# Shaping a minibinder for a Bacillaceae kinase domain

The target is a protein kinase domain-containing protein from Bacillaceae. Its binding site combines a stretch of strand with several loops and helices.

Target sequence: MVIKDNDLKNAVEKLKIENIKMEHISKIGEGSWHNVYRIESNIEEDLVLRIRKKKAYGQLQAYKEIDLITEYESSKVYYNQANQCSFPICPSFFDYFQEESLVFTVESFMGKGKILQYLSDSEAFKIGEVLGEFFKVMHRKDPEIQGFGNIIWNGKNLEGKKQQEVNYIWQNENDFYLSILNSLTTSDLTFNREKVVNKLLNLIENRRENQQKISLVNQDVTPENIILNLDNVSIIDPFPKLDFDLKYAGYFVFCYKFLLPAYSNAPRYRKHAYNKNSNILSRIADGFMKGYISDNVNLYKCLLDEYILWTLLEAHEHYEILNESELNPKTLQQMGDKDMIMNRLTLCLNELENLSLDNSFTFFNN

Starting 78-residue minibinder: GIDAVQHYKYGENIYVYVYVAVNEADYEEFDDMMDDARQEGRDYVEEEFPDYEIEDMEAEYDGTGEVQVNIELVPKEN

Structure prediction before any mutation:
């Protein structure tokens, strides 16, 4: 059934914004989940309209009202809190409409930005520094949403799924890291077990004594969701969570220095050419560390520890997936075939063996 | 033209990812560009997988100059 033209007209009617003319609307993108349109205005800011598809990855998308409310309300809270930290780093306008037959969002157009391949090293570092400074302030701000973990809609408010005491959550996380370290070291994988175990046991034991702050963090910091302008860096399409501040500062650095280049051959990520731009991504991460840490050597050490733990978690996930008899289509899309997954696991094990303060993050030299 | 192809088997089905080079400037309409890319993907799988038929086809484009055409193939019935 052909529904594209009808869905656009219906979405425009539901917006109830005066003076929208169809000739001012152009389609600017199409993804697995959405069709994307730009609404141009000569009086006010341009808008981005994202209309949810009926099918994604060959399957009918179920209408899950509570999940959509959670996603869109979380984005709204994230945008509002982020703009209090650095205005206007996120869209200043965001709204949504949802019913079984039509789901869409509308938000301020934040520009196109630069493509990674056109950034110089100094531009990449400066963009990273701006992001690091923003995330430092954002993570220090007390979250408007209470609790820990994945955000849920409880019928009237957003909350973190976990409501336990923070120290209990913290020690459970450290216990989990020990359990996956043990799983990895008792596996049939080839790597320097003694070196990795000694490093990570010391790391986790020290981590137990240094509980971090619960913050409103962003799980999706890929370059596609960051508008890369030298004058004005912007963040769109966040994936908010309530989690530990230094853990997610370390996640940004882990993504840009290791994870994104390592995933560049999987179908979901191939079009972004992360492996060809790995030097630029690394320079963004260098700038991020400078902006976030502000020359604090203790924070630098904590961030490196979180990077190592993200590497451990990634290795664990890859090992578990390789033990499955057959990869489903979603996993193939996101991670590639078993050869790609094994190669990435090998990269994770090499990183665990070799990463140290001496040879990885030397940008503190003046 | 086609820049690259990846394909994977799951059960009896084959999942094919065809990466089609495009130039937005050649098109007045976005959907015409996407339709041309889908047709290139269709032509490729019909030639390369003649014992299969297309169960589903989707296309993705985010301004990078390359359309990713995602194709699910199922075996033909005799």
């Amino acid at each position: 059934m052909v529904i594209k033209d009808n869905d656009l007209k219906n979405a425009v009617e539901k917006l109830k914004i005066e003076n929208i003319k169809m000739e001012h609307i152009s389609k600017i993108g199409e993804g697995s989940w959405h069709n994307v349109y730009r609404i141009e205005s000569n009086i006010e800011e341009d808008l981005v309209l994202r209309i949810r598809k009926k099918k994604a990855y060959g399957q009918l998308q179920a209408y899950k009202e509570i999940d959509l409310i959670t996603e869109y309300e979380s984005s709204k809270v994230y945008y509002n809190q982020a703009n209090q930290c650095s205005f206007p780093i996120c869209p200043s306008f965001f709204d949504y409409f949802q019913e079984e037959s039509l789901v869409f969002t509308v938000e301020s157009f934040m520009g196109k930005g630069k493509i990674l391949q056109y950034l110089s090293d100094s531009e990449a570092f400066k963009i990273g520094e701006v992001l690091g400074e923003f995330f430092k302030v954002m993570h220090r701000k007390d979250p408007e949403i209470q609790g820990f973990g994945n955000i849920i809609w409880n019928g009237k408010n957003l909350e973190g799924k976990k409501q336990q005491e923070v120290n209990y959550i913290w020690q459970n996380e450290n216990d989990f890291y020990l359990s996956i370290l043990n799983s990895l070291t008792t596996s049939d994988l080839t790597f320097n077990r003694e070196k990795v175990v000694n490093k990570l046991l010391n790391l986790i034991e020290n981590r137990r004594e240094n509980q971090q702050k619960i913050s409103l963090v962003n799980q999706d910091v890929t370059p596609e969701n960051i508008i890369l302008n030298l004058d004005n860096v912007s963040i769109i399409d966040p994936f908010p969570k309530l989690d530990f501040d230094l853990k997610y500062a370390g996640y940004f650095v882990f993504c840009y220095k290791f994870l994104l280049p390592a995933y560049s051959n999987a179908p979901r990520y191939r079009k972004h050419a992360y492996n060809k731009n790995s030097n630029i991504l690394s320079r963004i991460a260098d700038g991020f560390m400078k902006g976030y840490i502000s020359d604090n050597v203790n924070l630098y050490k904590c961030l490196l520890d979180e990077y190592i733990l993200w590497t451990l978690l990634e290795a664990h996930e890859h090992y578990e997936i390789l033990n499955e008899s057959e990869l489903n289509p979603k996993t193939l899309q996101q991670m590639g075939d078993k050869d790609m997954i094994m190669n990435r696991l090998t990269l994770c094990l090499n990183e665990l063996e070799n990463l140290s303060l001496d040879n990885s993050f030397t940008f503190f030299n003046n | 033209g086609i820049d690259a192809v990846q394909h994977y088997k799951y059960g009896e089905n084959i999942y094919v990812y065809v990466y089609v080079a495009v130039n937005e400037a050649d098109y007045e309409e976005f959907d015409d560009m996407m339709d041309d890319a889908r047709q290139e993907g269709r032509d490729y799988v019909e030639e390369e997988f003649p014992d299969y038929e297309i169960e589903d086809m989707e296309a993705e484009y985010d301004g990078t100059g390359e359309v990713q055409v995602n194709i699910e193939l199922v075996p033909k019935e005799n």

The binder's first helix and third strand meet the target around K27–S32 and Y57, while its other strands face P267–K271 and P329–D337. All structures and binding outcomes here come from computation, and none has been measured.

## 1. F30L+D56N

What follows from F30L+D56N, in the binder's first helix and third strand? Binding is predicted to stay about the same, so the starting design stands. F30 lies along the target's K27, I28, G29 and E30, whereas the smaller leucine reaches only K27 and I28. N56 loses the aspartate's hydrogen bond to the backbone of target G58. These contacts appear dispensable here.

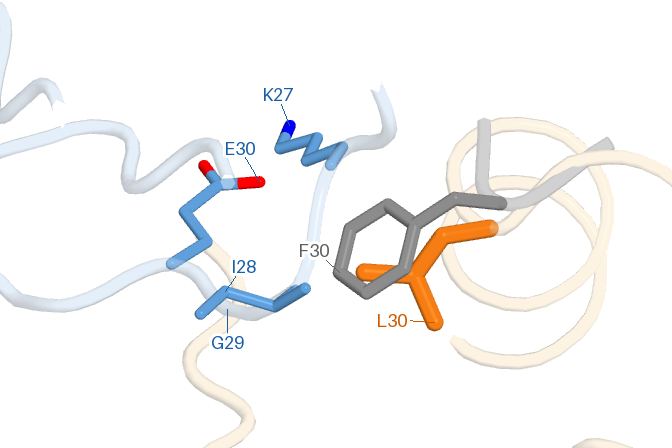
F30L beside target K27–E30, with the old side chain in gray, the new one in orange and target residues in blue. These views use one predicted model apiece and draw its polar contacts as dashes; some don't hold up in repeat predictions, and the text doesn't count them.

## 2. Y10F+D31L

How does the binder fare with Y10F+D31L, in its first strand and first helix? This variant is predicted to weaken binding and is dropped. F10 keeps the tyrosine's contacts with target E326–P329. L31 gives up a salt bridge to target K27, though it also removes a negative charge near target E30, and the binder's F30 loses touch with I28 and E30. The helix change is the likelier cause, but neither is tested alone.

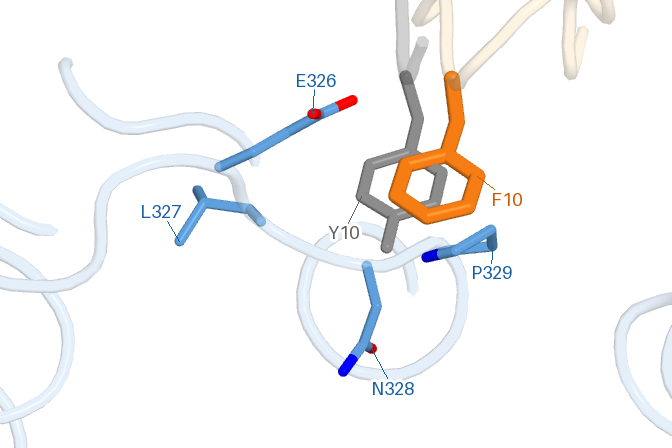
Y10F with target E326, L327, N328 and P329.

## 3. E58F+E66M

What if E58F+E66M replaces glutamates in the third and fourth strands? The pair is predicted to strengthen binding and becomes the best design so far. E58 hydrogen-bonds to the backbone of target Y57 and G58, while F58 rests against Y57. M66 trades a salt bridge with target R270 for contact with K271. The binder also gains hydrogen bonds from Y19 to the P267 backbone and from Q68 to K271.

Covering a tyrosine and a lysine's hydrocarbon stem may be worth more than exposed polar bonds, for which water competes. The credit cannot be divided between the changes.

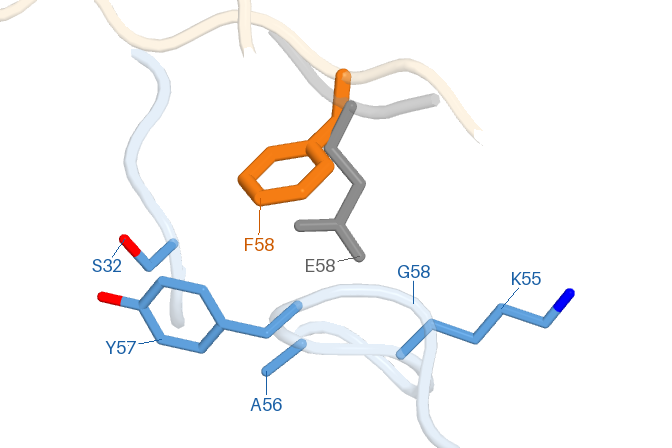
E58F with target S32 and K55–G58.

## 4. E24R+R38H

Does E24R+R38H, in a loop and the first helix, make a difference? Predicted binding hardly moves, and neither change is kept. E24 has a salt bridge with target K112, which the positively charged arginine cannot make, and R24 only brushes K27. R38 merely grazes target E30 in the best design so far, and H38 finds no lasting partner. Neither position seems to carry much load.

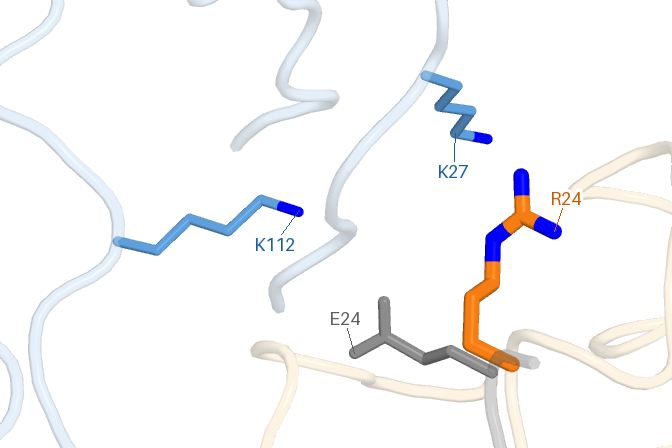
E24R with target K27 and K112.

## 5. F30H+Y61F

And F30H+Y61F, in the first helix and third strand? Together they are predicted to weaken binding, so both are set aside. The smaller, more polar H30 keeps target K27 and G29 but loses I28 and E30. F61 preserves the tyrosine's hydrogen bond to target E30, which runs from backbone to backbone. Poorer nonpolar cover at position 30 is a plausible explanation, though the missing hydroxyl at 61 could contribute.

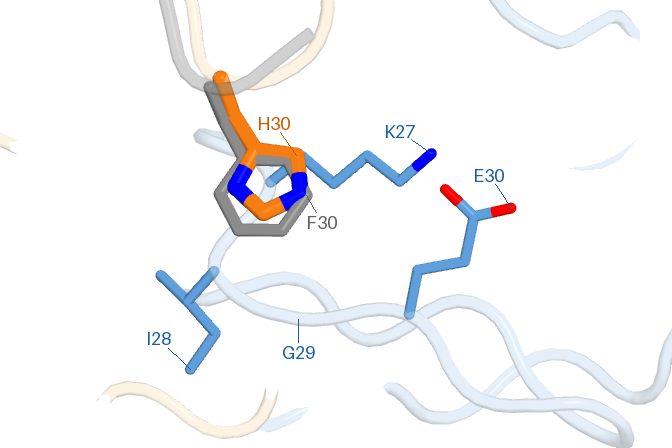
F30H with target K27, I28, G29 and E30.

## 6. F58Y

What does F58Y do in the third strand? It is predicted to leave binding essentially unchanged, and phenylalanine stays. Either ring sits against target Y57, so the added hydroxyl seems to offer nothing extra.

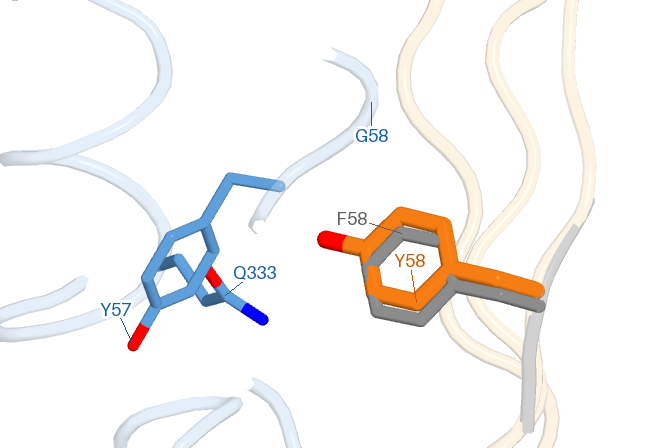
F58Y with target Y57, G58 and Q333.

## 7. E24D

Does shortening a loop side chain with E24D matter? Predicted binding is much the same, and the change is not adopted. Aspartate keeps the charge but loses the salt bridge to target K112. As with arginine at this position, that loss appears to cost little.

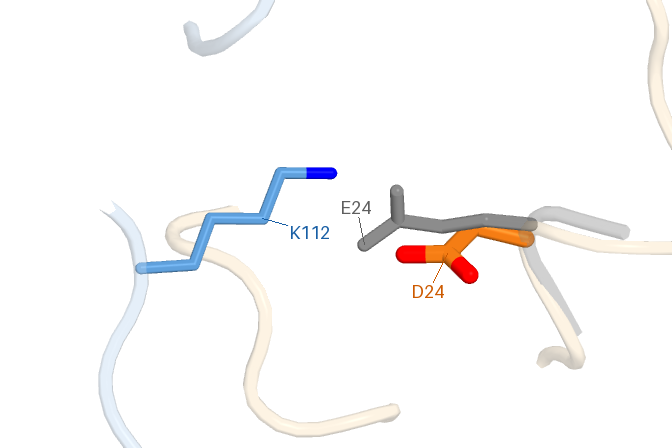
E24D with target K112.

## 8. Y8F

What comes of removing a hydroxyl from the first strand with Y8F? The change is predicted to strengthen binding, giving a new best design so far. F8 retains the contacts with target P267, L332 and D337 and adds M340. Proline, leucine and methionine make a largely nonpolar pocket, where a ring probably settles more easily without a hydroxyl that needs a partner.

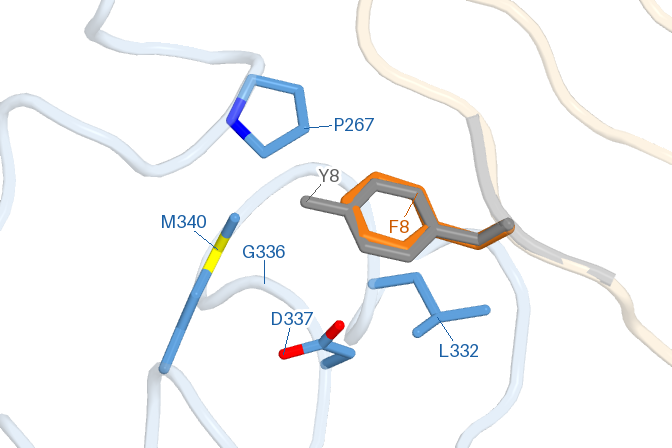
Y8F with target P267, L332, G336, D337 and M340.

## 9. F8Y+Y15F

Suppose F8Y+Y15F restores that hydroxyl and removes one from the second strand: what then? The swap is predicted to weaken binding and is not carried forward. Y8 loses target M340, while F15 touches P329 just as tyrosine does. Reversing the previous gain could account for the result, leaving the effect of Y15F uncertain.

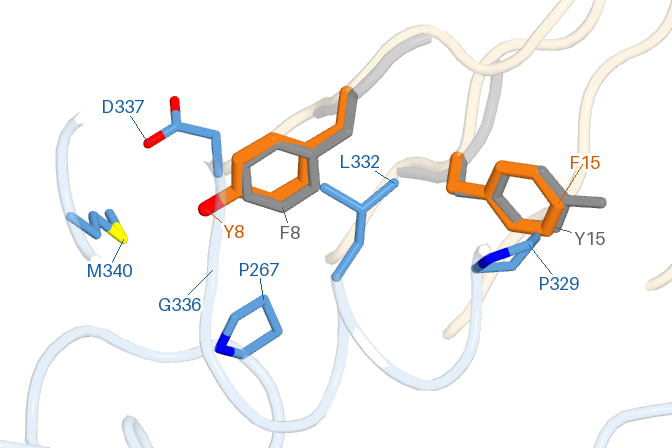
F8Y+Y15F with target P267, P329, L332, G336, D337 and M340.

## 10. A59N

How does A59N play out in the third strand? No real shift in binding is predicted, so alanine remains. A59 only skims target E30 and K53. Asparagine adds a faint touch on G31, but its amide finds no hydrogen bond to the target.

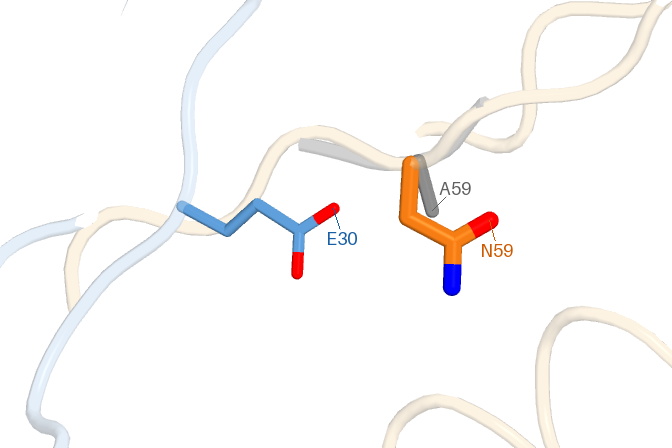
A59N with target E30.

## 11. D62A

What happens when D62A trims a loop residue? Binding is predicted to hold level, and the variant is left behind. D62 has only glancing contact with target E224, K271 and H272, and alanine has none that persists. The aspartate seems to contribute little.

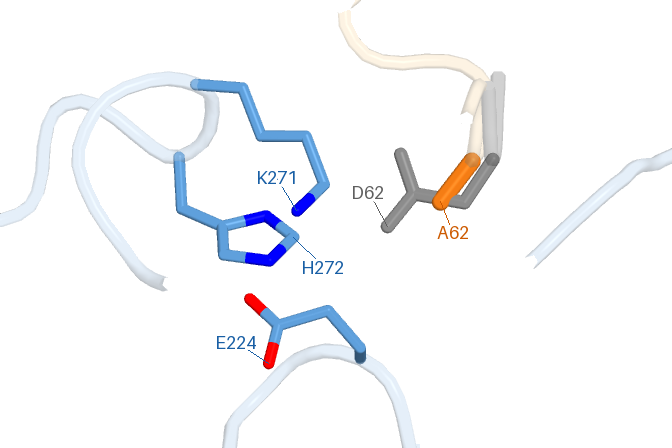
D62A with target E224, K271 and H272.

## 12. Y10L+D62N

Where does Y10L+D62N, in the first strand and that same loop, take the binder? It is predicted to strengthen binding, and both changes join the best design so far. L10 leaves target E326–N328, keeps P329 and picks up L332. N62 settles against target K271 and hydrogen-bonds to its backbone. Elsewhere, the binder's Y15 reaches L332, T64 meets I115, and Q68 bonds to the P267 backbone.

Leucine plausibly suits the nonpolar helix surface, and an amide can donate a hydrogen bond where a carboxylate cannot. Neither change is tested alone, although D62A suggests that simply removing the charge is not enough.

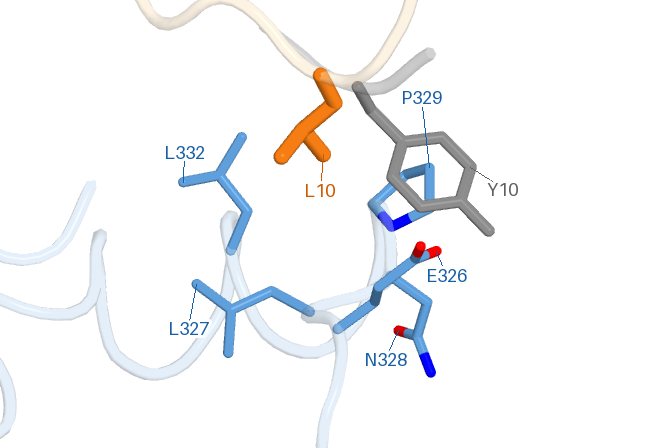
Y10L with target E326–P329 and L332.

## 13. F30A+Q68N

What about smaller side chains in the first helix and fourth strand, with F30A+Q68N? This variant is predicted to weaken binding sharply and is discarded. A30 touches only target K27, leaving I28–E30. N68 still bonds to the P267 backbone but loses the glutamine's hydrogen bond and close contact with K271. A new salt bridge from binder E60 to target R268 does not make up the difference. Either loss, or both, could explain the drop.

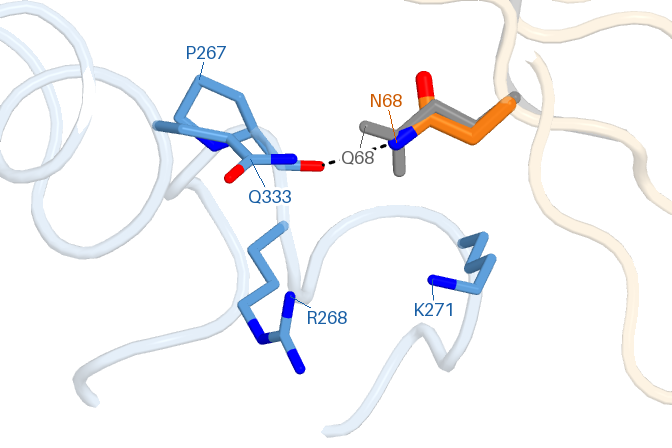
Q68N with target P267, R268, K271 and Q333.

## What this target wants from a binder

The best design overall is variant 12, carrying Y8F+Y10L+E58F+D62N+E66M. It is predicted to bind far more strongly than the start, with a confidently modelled interface.

Final sequence: GIDAVQHFKLGENIYVYVYVAVNEADYEEFDDMMDDARQEGRDYVEEEFPDYEIEDMFAEYNGTGMVQVNIELVPKEN

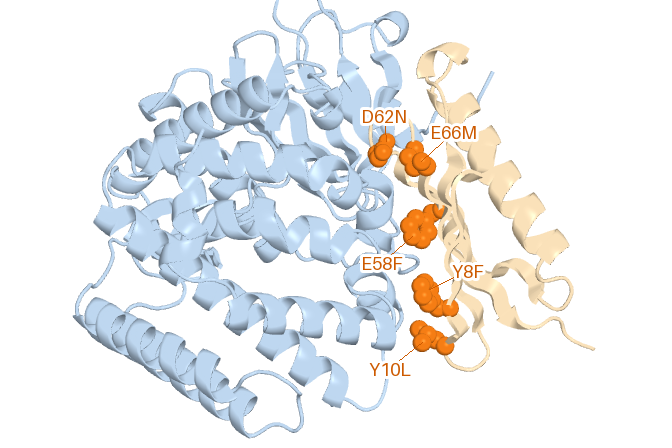
The final complex, with the target in pale blue, the binder in pale orange and side chains that differ from the start as orange spheres.

The predictions favor nonpolar side chains against the target's P267, P329, L332 and M340. Phenylalanine at binder position 8 has the clearest support, with leucine at 10 alongside it. Position 58 accepts phenylalanine or tyrosine against target Y57. Position 30 appears to need a bulky nonpolar group that reaches target I28, and leucine is tolerated there.

Around target K271, the predictions favor the binder's N62, M66 and Q68, uncharged side chains that cover the lysine or hydrogen-bond to it. That evidence comes from paired changes, as does the case for keeping D31 opposite target K27. Binder positions 24, 38, 56 and 59 show little preference among the residues tried.

The predictions argue against a hydroxyl at position 8 and, less directly, against a tiny or polar residue at 30 or a shorter amide at 68.